Our target is a pentapeptide repeat-containing protein from Microcoleus, or possibly one domain of it.

Its sequence is: MRFDRHSLRQASLANADLPGADLREVNFREANLSGANLSGAALWQANLQGANLTQVNLIHSPFDGANLKNATVVGVIWVDGSIQ

We start from this 93-residue minibinder: SLSPEERRARQRRRYLRVAEEAQAEMQELLARYQEIRDTGDEEAVAEMQDYVREQHREAAERLLRAAAGNPELSAHAERLIRKVGSFLDNLFN

Folding the sequences together gives this model.
């Protein structure tokens, strides 16, 4: 699923199921992504400034160049007991 | 004596425990970092950032030791270490 260059500023995406989504350069500034499944999602250069990433799943998610300034990052998940 | 397959399976289980423990530790550190960031004390934030990076380096060493001699686990450890390091770089900008 592809969202590149879209604005989702302040979007309500709590618990969203977005595995493998193309989110490159998406504007998530101040969005609520708490509990979202972003496993394998592409977040390169996404703007996550001030976003709520509480308990977000980032397993296998490239985010080079993403802006995480002031994001809420409690409970972020990078590993799940599998080897990949 | 253990077969090579049994030895690799035991190593994989031990490695995953180390990785999960390192993740739990980092999650606690980031929760503390967030509390400090909310105070607005820039010096305390910088000190906590340095501490988190030090703990990340120490966790990386444990992961690499647990993976030693196993190419699949070593590759996973390297990817995980880089991923968390990049996450911290992007967070601490």
């Amino acid at each position: 699923m592809r969202f590149d260059r879209h604005s989702l500023r302040q979007a309500s995406l709590a618990n969203a199921d977005l595995p493998g989504a193309d989110l490159r350069e998406v504007n998530f500034r101040e969005a609520n992504l708490s509990g979202a499944n972003l496993s394998g999602a592409a977040l390169w250069q996404a703007n996550l400034q001030g976003a709520n990433l509480t308990q977000v799943n980032l397993i296998h998610s490239p985010f080079d160049g993403a802006n995480l300034k002031n994001a809420t990052v409690v409970g972020v998940i990078w590993v799940d007991g599998s080897i990949q | 004596s253990l077969s090579p397959e049994e030895r690799r399976a035991r190593q994989r289980r031990r490695y995953l425990r180390v990785a999960e423990e390192a993740q739990a530790e980092m999650q606690e550190l980031l929760a503390r970092y967030q509390e400090i960031r909310d105070t607005g004390d820039e010096e305390a934030v910088a000190e906590m950032q340095d501490y988190v990076r030090e703990q990340h380096r120490e966790a990386a060493e444990r992961l690499l030791r647990a993976a030693a001699g196993n190419p699949e686990l070593s590759a996973h450890a390297e990817r995980l270490i880089r991923k968390v390091g990049s996450f911290l770089d992007n967070l601490f900008n």

The site is a stretch of target loops from Leu58 to Gln84, offering hydrophobic side chains and exposed backbone. The binder meets it with helices 1 and 3. All the structures and binding outcomes here come from computation, and none from experiment. Each variant is built on the best design so far, our template, and compared with it.

## Variant 1: Ser86 and Asn90

We begin on binder helix 3, with lysine in place of Ser86 and leucine in place of Asn90. The serine only grazes the target's Phe63 and Asp64, while the asparagine touches Ala66 and Leu68 and hydrogen-bonds to nearby backbone.

The pair comes out ahead in the prediction and becomes the template. Lys86 forms a salt bridge with Asp64, and Leu90 rests against Phe63, Ala66 and Leu68. Charge pairing and hydrophobic burial could both contribute.

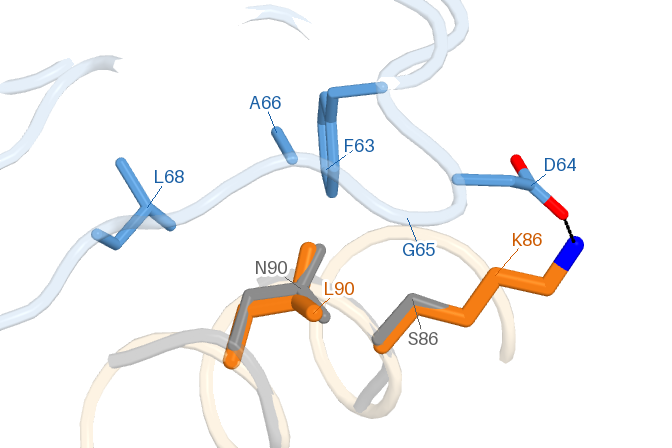
Leucine in place of Asn90 and lysine in place of Ser86, near target Phe63, Asp64 and Leu68, with old side chains gray, new ones orange and the target blue. These views use one predicted model apiece and draw its polar contacts as dashes; the text counts only contacts that most of the models share.

## Variant 2: Glu72 and Leu90

Next comes tryptophan in place of Glu72, which touches the target's Ile83, and phenylalanine in place of the new Leu90.

This variant scores below the template. Trp72 finds no lasting contact, and Phe90 trades the target's Ala66 for Asp64 and Gly65. Either the lost Ile83 contact or a poorer fit of the ring might be responsible.

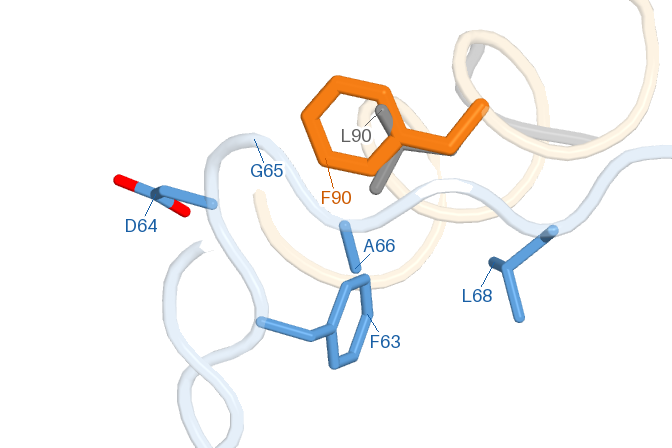
Phenylalanine in place of Leu90, beside target Phe63, Asp64, Gly65, Ala66 and Leu68.

## Variant 3: Arg37 and Phe87

Now take tyrosine in place of Arg37 and tryptophan in place of Phe87. The arginine touches target Asn70 and hydrogen-bonds to the Ala71 backbone. The phenylalanine sits among target Leu58, Phe63, Leu68, Val73, Val76 and Trp78.

Predicted binding falls far behind, and the binder cannot be placed reliably. Tryptophan may overfill that hydrophobic patch, but we cannot separate its effect from the tyrosine's.

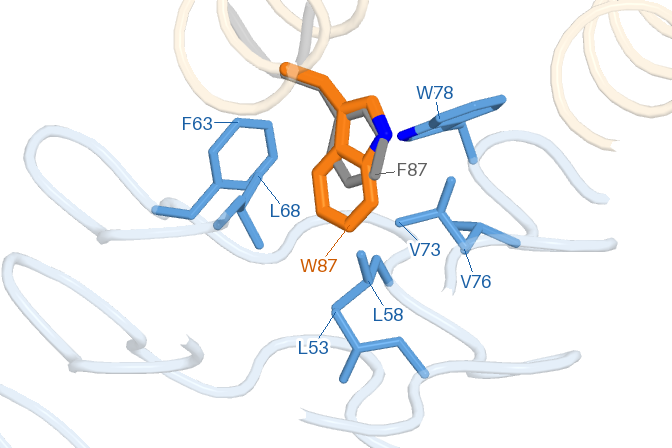
Tryptophan in place of Phe87, among target residues including Phe63, Leu68, Val73 and Trp78.

## Variant 4: Arg37

Here is a single swap, glutamine in place of Arg37, the helix 1 residue beside target Asn70 and Ala71.

It scores about level, so the template stays. Gln37 makes no persistent contact, but the binder's Gln34 picks up a hydrogen bond to the Ala71 backbone, perhaps compensating.

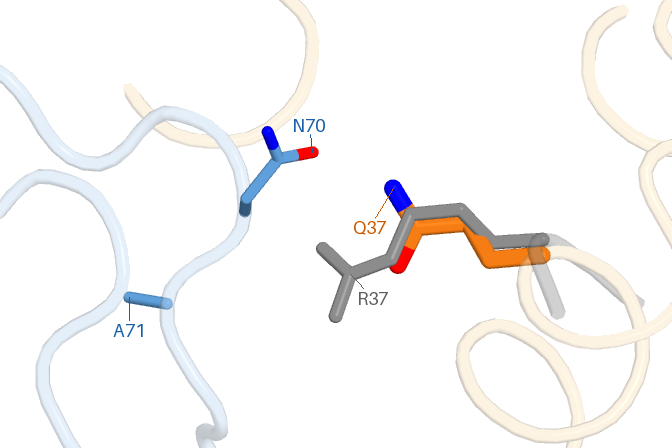
Glutamine in place of Arg37, with target Asn70 and Ala71.

## Variant 5: Arg79

On helix 3 we have tyrosine in place of Arg79, which hydrogen-bonds to the backbone of the target's last residue, Gln84.

The prediction hardly moves, and we keep the arginine. Tyr79 only brushes target His60 and Ser61, suggesting that the bond at the chain's end is worth little.

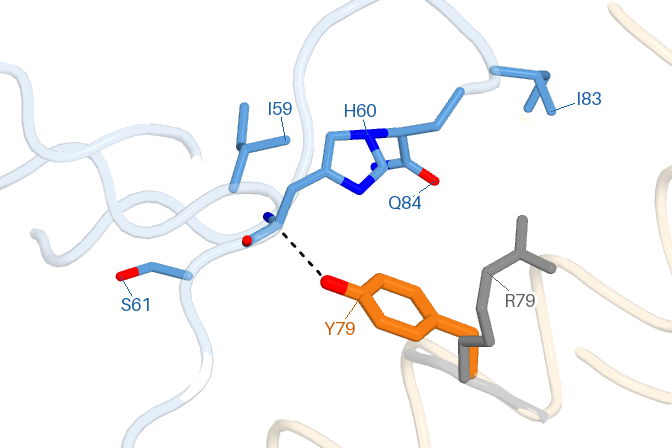
Tyrosine in place of Arg79, near target His60, Ser61 and Gln84.

## Variant 6: Gln23 and His76

This variant has glutamate in place of Gln23 and alanine in place of His76. The glutamine touches target Ile77 and Val79 and bonds to the backbone of Trp78 and Val79, while the histidine leans on Ile83.

Together the swaps are predicted to diminish binding. Glu23 keeps those bonds but leaves Ile77, Ala76 scarcely reaches Ile83, and the binder's Gln27 loses a bond to target Gly75. The cost could lie in thinner packing or in bringing a charge into the interface.

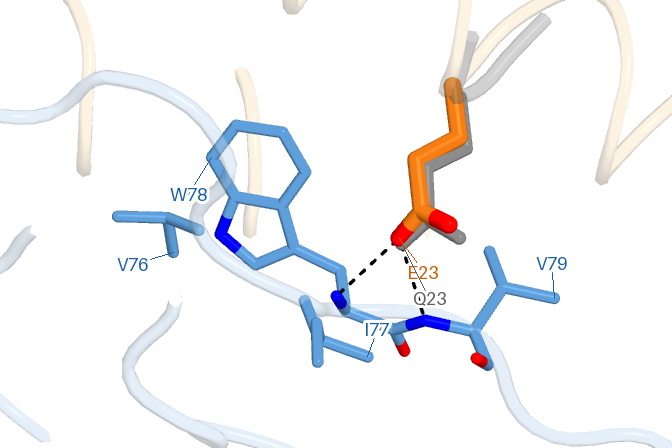
Glutamate in place of Gln23, alongside target Val76, Ile77, Trp78 and Val79.

## Variant 7: Ala19 and Arg37

Consider serine in place of Ala19, which just skims target Val79, with glutamate in place of Arg37, the partner of Asn70 and Ala71.

The result is a near tie in the prediction, and neither swap is kept. Ser19 remains marginal, Glu37 holds no contact, and the binder's Gln34 again bonds to Ala71. Position 37 apparently tolerates even a reversal of charge.

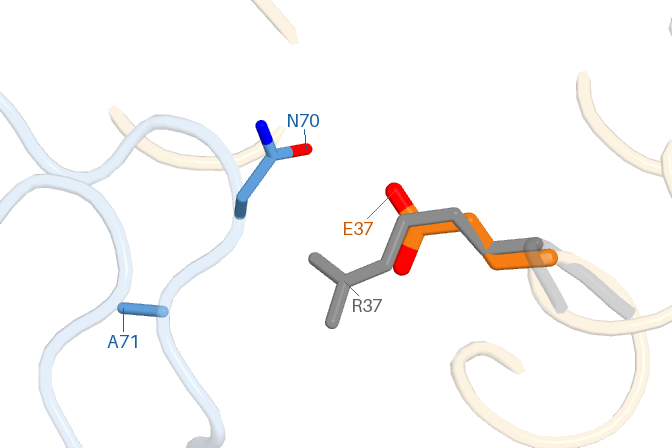
Glutamate in place of Arg37, near target Asn70 and Ala71.

## Variant 8: Gln34

We turn to asparagine in place of Gln34, which lies against target Thr72 and hydrogen-bonds to the Val73 backbone.

This swap scores above the template and is carried forward. Asn34 bonds to the backbone of both Ala71 and Val73, so the shorter side chain may suit the spacing here. Packing also shifts around target Trp78, which gains the binder's Gln23 and loses Met26 and Leu30.

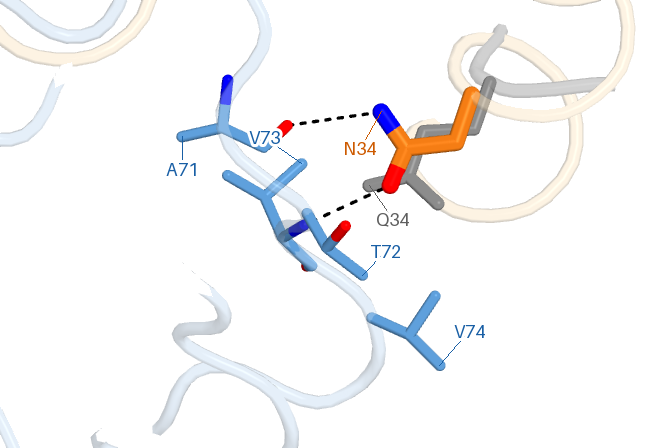
Asparagine in place of Gln34, facing target Ala71, Thr72, Val73 and Val74.

## Variant 9: Asn34 and Glu72

Next is serine in place of Asn34, the residue bonded to target Ala71 and Val73, plus lysine in place of Glu72, beside target Ile83.

The combination comes out behind in the prediction. Lys72 still touches Ile83, but Ser34 makes only glancing contact with Val73 and Val74. Losing the backbone bonds with nothing in exchange may hurt, though the charge reversal could too.

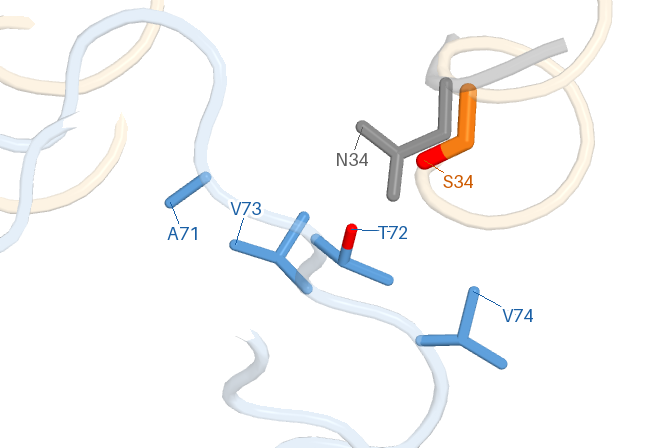
Serine in place of Asn34, with target Ala71, Thr72, Val73 and Val74.

## Variant 10: Gln27

Now we have threonine in place of Gln27, which rests on target Gly75 and hydrogen-bonds to the backbone of Gly75 and Val76.

This one scores far below the template. Thr27 still touches Gly75, but the hydrogen bonds are gone. Threonine is probably too short to reach the backbone groups that glutamine's amide satisfies.

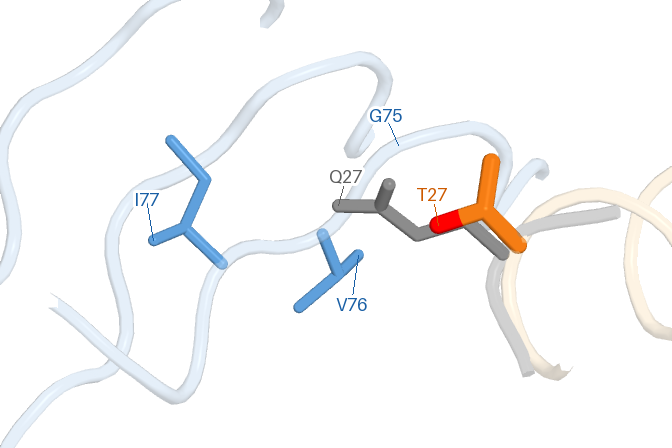
Threonine in place of Gln27, opposite target Gly75, Val76 and Ile77.

## Variant 11: Leu30 and Arg37

Staying on helix 1, take lysine in place of Leu30, which contacts target Val73, and histidine in place of Arg37, next to Asn70 and Ala71.

The pair is predicted to diminish binding sharply, and no trustworthy arrangement of the complex emerges. Since position 37 has accepted other polar residues, a charge against hydrophobic Val73 is the likelier cause, though the histidine is not cleared.

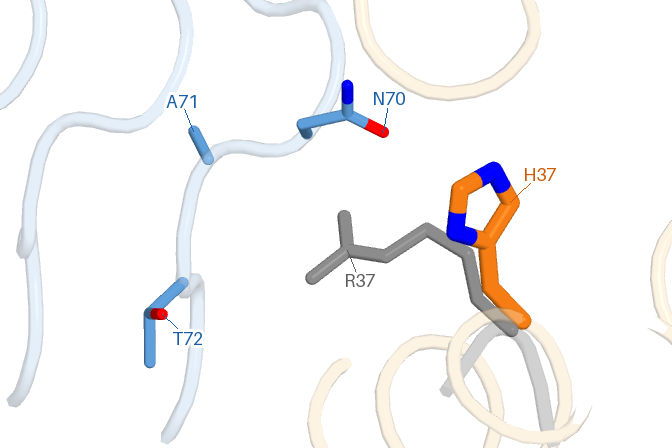
Histidine in place of Arg37, near target Asn70, Ala71 and Thr72, with the variant overlaid on the earlier design's pose.

## Variant 12: Leu73 and Leu90

Here we have glutamine in place of Leu73, which meets target Ile83, and valine in place of Leu90, which covers target Phe63, Ala66 and Leu68.

The variant falls behind in the prediction. Gln73 hardly reaches Ile83, and Val90 loses Ala66. Both swaps give up hydrophobic contact, which plausibly explains the drop.

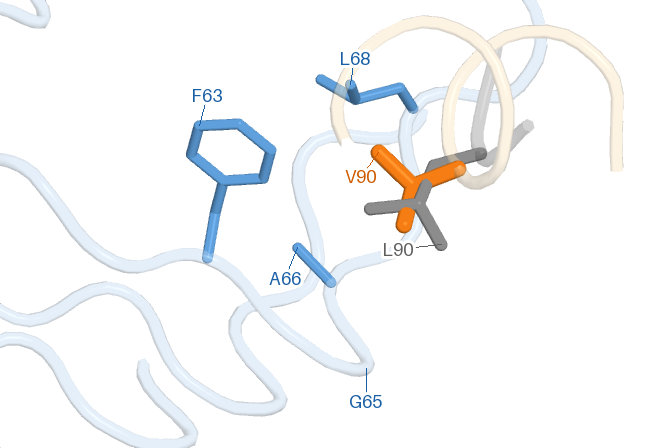
Valine in place of Leu90, beside target Phe63, Ala66 and Leu68.

## Variant 13: Arg37 and His76

This variant brings phenylalanine in place of Arg37, by target Asn70 and Ala71, and tryptophan in place of His76, by target Ile83.

It scores below the template. Phe37 touches Asn70 but cannot make the arginine's hydrogen bond. Trp76 has no stable partner, and the binder's Tyr15 and Glu72 also lose Ile83, so the large ring may disrupt that cluster.

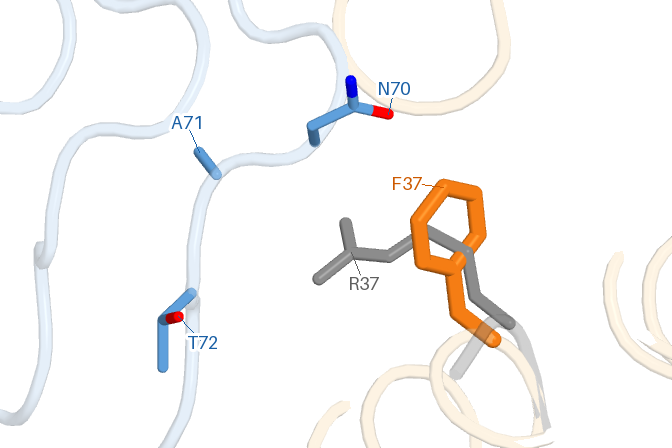
Phenylalanine in place of Arg37, with target Asn70, Ala71 and Thr72.

## Variant 14: Asn34 and Leu90

Now two starting residues return: glutamine in place of Asn34, which bonds to target Ala71 and Val73, and asparagine in place of Leu90, on the patch around target Phe63.

The reversal is predicted to diminish binding. Gln34 loses the Ala71 bond, as variant 8 would lead us to expect. Asn90 hydrogen-bonds to the backbone of Phe63, Ala66 and Leu68, yet the variant still trails, so extra hydrogen bonds guarantee nothing.

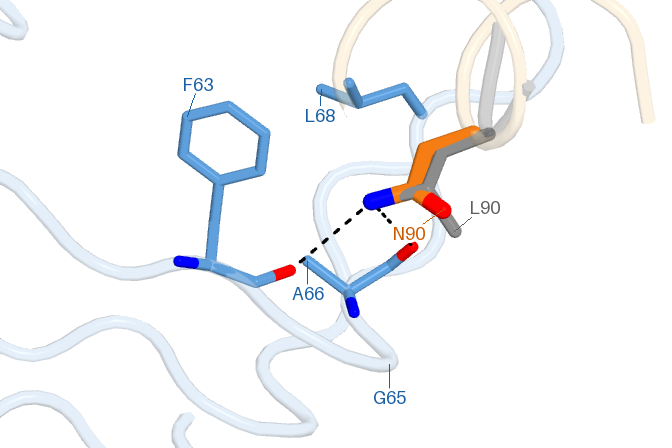
Asparagine in place of Leu90, near target Phe63, Ala66 and Leu68.

## Variant 15: Glu20 and Asn34

Consider leucine in place of Glu20, which only grazes target Asp80 and Gly81, with valine in place of Asn34, the partner of Ala71 and Val73.

These swaps are predicted to boost binding, and both enter the template. Leu20 settles against Val79 and Asp80, while Val34 forms no backbone bonds and just brushes Val73 and Val74. New packing and the removal of a negative charge near Asp80 may outweigh the lost bonds, but neither swap is tested alone.

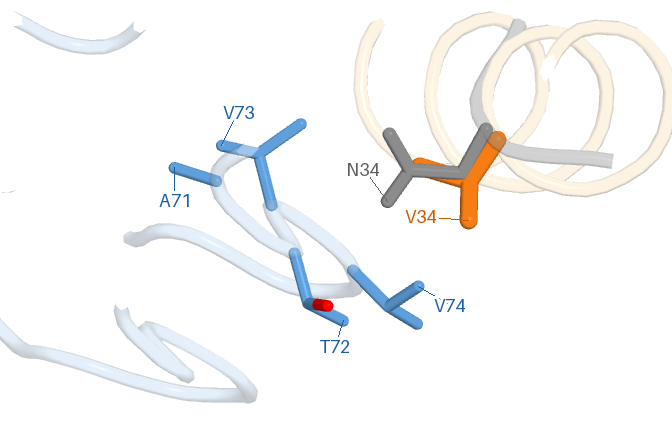
Valine in place of Asn34, facing target Ala71, Thr72, Val73 and Val74.

## Variant 16: Met26 and Gln27

Next comes lysine in place of Met26, which currently has no consistent target contact, and threonine in place of Gln27, which touches Gly75 and bonds to the Val76 backbone.

The variant comes out far behind in the prediction. Lys26 finds no partner either, and Thr27 keeps Gly75 but loses the bond. Given variant 10, the threonine is probably enough to explain this.

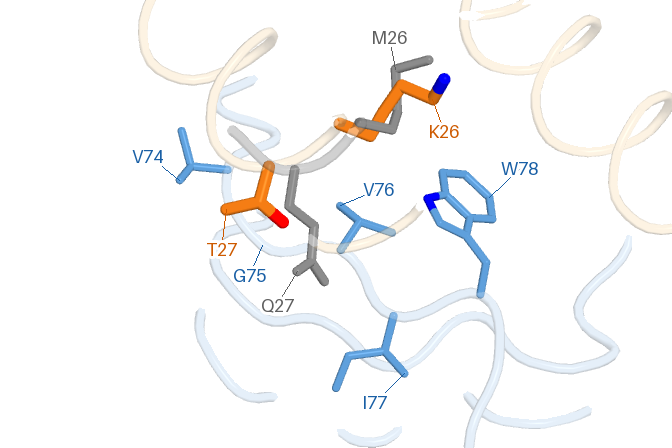
Threonine in place of Gln27 and lysine in place of Met26, near target Gly75, Val76 and Trp78.

## Variant 17: Tyr15 and Leu73

Take arginine in place of Tyr15 and valine in place of Leu73. Both original residues press against the target's Ile83.

This pair scores below the template. Neither replacement holds Ile83, and the binder's Leu16 and Glu72 lose it too. The residues surrounding this isoleucine seem to depend on one another.

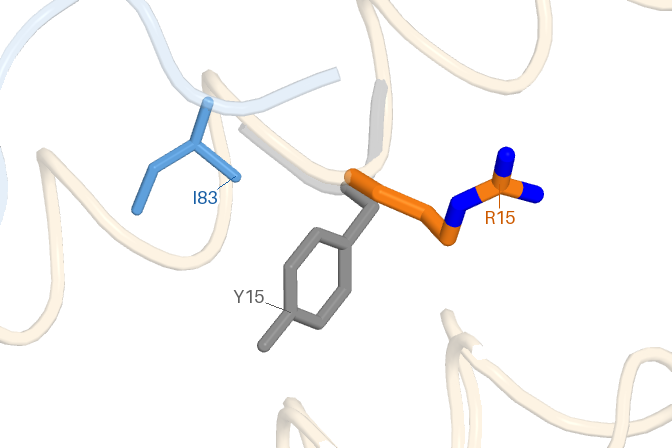
Arginine in place of Tyr15, with target Ile83.

## What this target wants

The best design overall is variant 15, carrying Leu20, Val34, Lys86 and Leu90. It comes out far ahead of the start in the prediction, with a confidently modelled interface.

Its sequence is: SLSPEERRARQRRRYLRVALEAQAEMQELLARYVEIRDTGDEEAVAEMQDYVREQHREAAERLLRAAAGNPELSAHAERLIRKVGKFLDLLFN

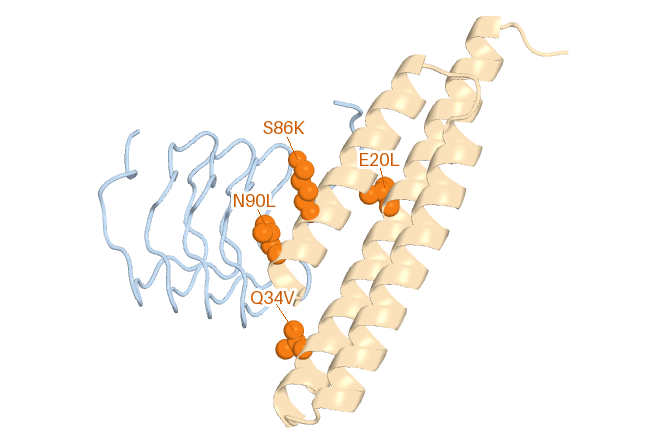
The whole final complex, with the target pale blue, the binder pale orange and the side chains that differ from the start as orange spheres.

The predictions favor a hydrophobic binder face with well-placed polar anchors. On helix 3, that means Phe87 in the patch around target Phe63, Leu68 and Trp78, a medium-sized aliphatic leucine at 90, and a positive Lys86 opposite Asp64. Lys83 bonds to target backbone, and Leu80 and Val84 cover Trp78, though these positions go untested.

On helix 1, the clearest preference is for Gln27, whose long amide side chain reaches the target's Val76 backbone. Gln23 continues the backbone bonding, with leucines at 20 and 30 against target Val79 and Val73. From both helices, Tyr15, Leu16, Glu72, Leu73 and His76 gather around target Ile83.

There is more freedom at binder positions 37 and 79, and at 34, where asparagine beats glutamine in the prediction and valine works alongside Leu20. Above all, the predictions argue against shortening Gln27 to threonine. With less certainty, because the swaps come in pairs, they discourage tryptophan at 72, 76 or 87, rings at 37, a charge at 30, and anything that loosens the packing around target Ile83.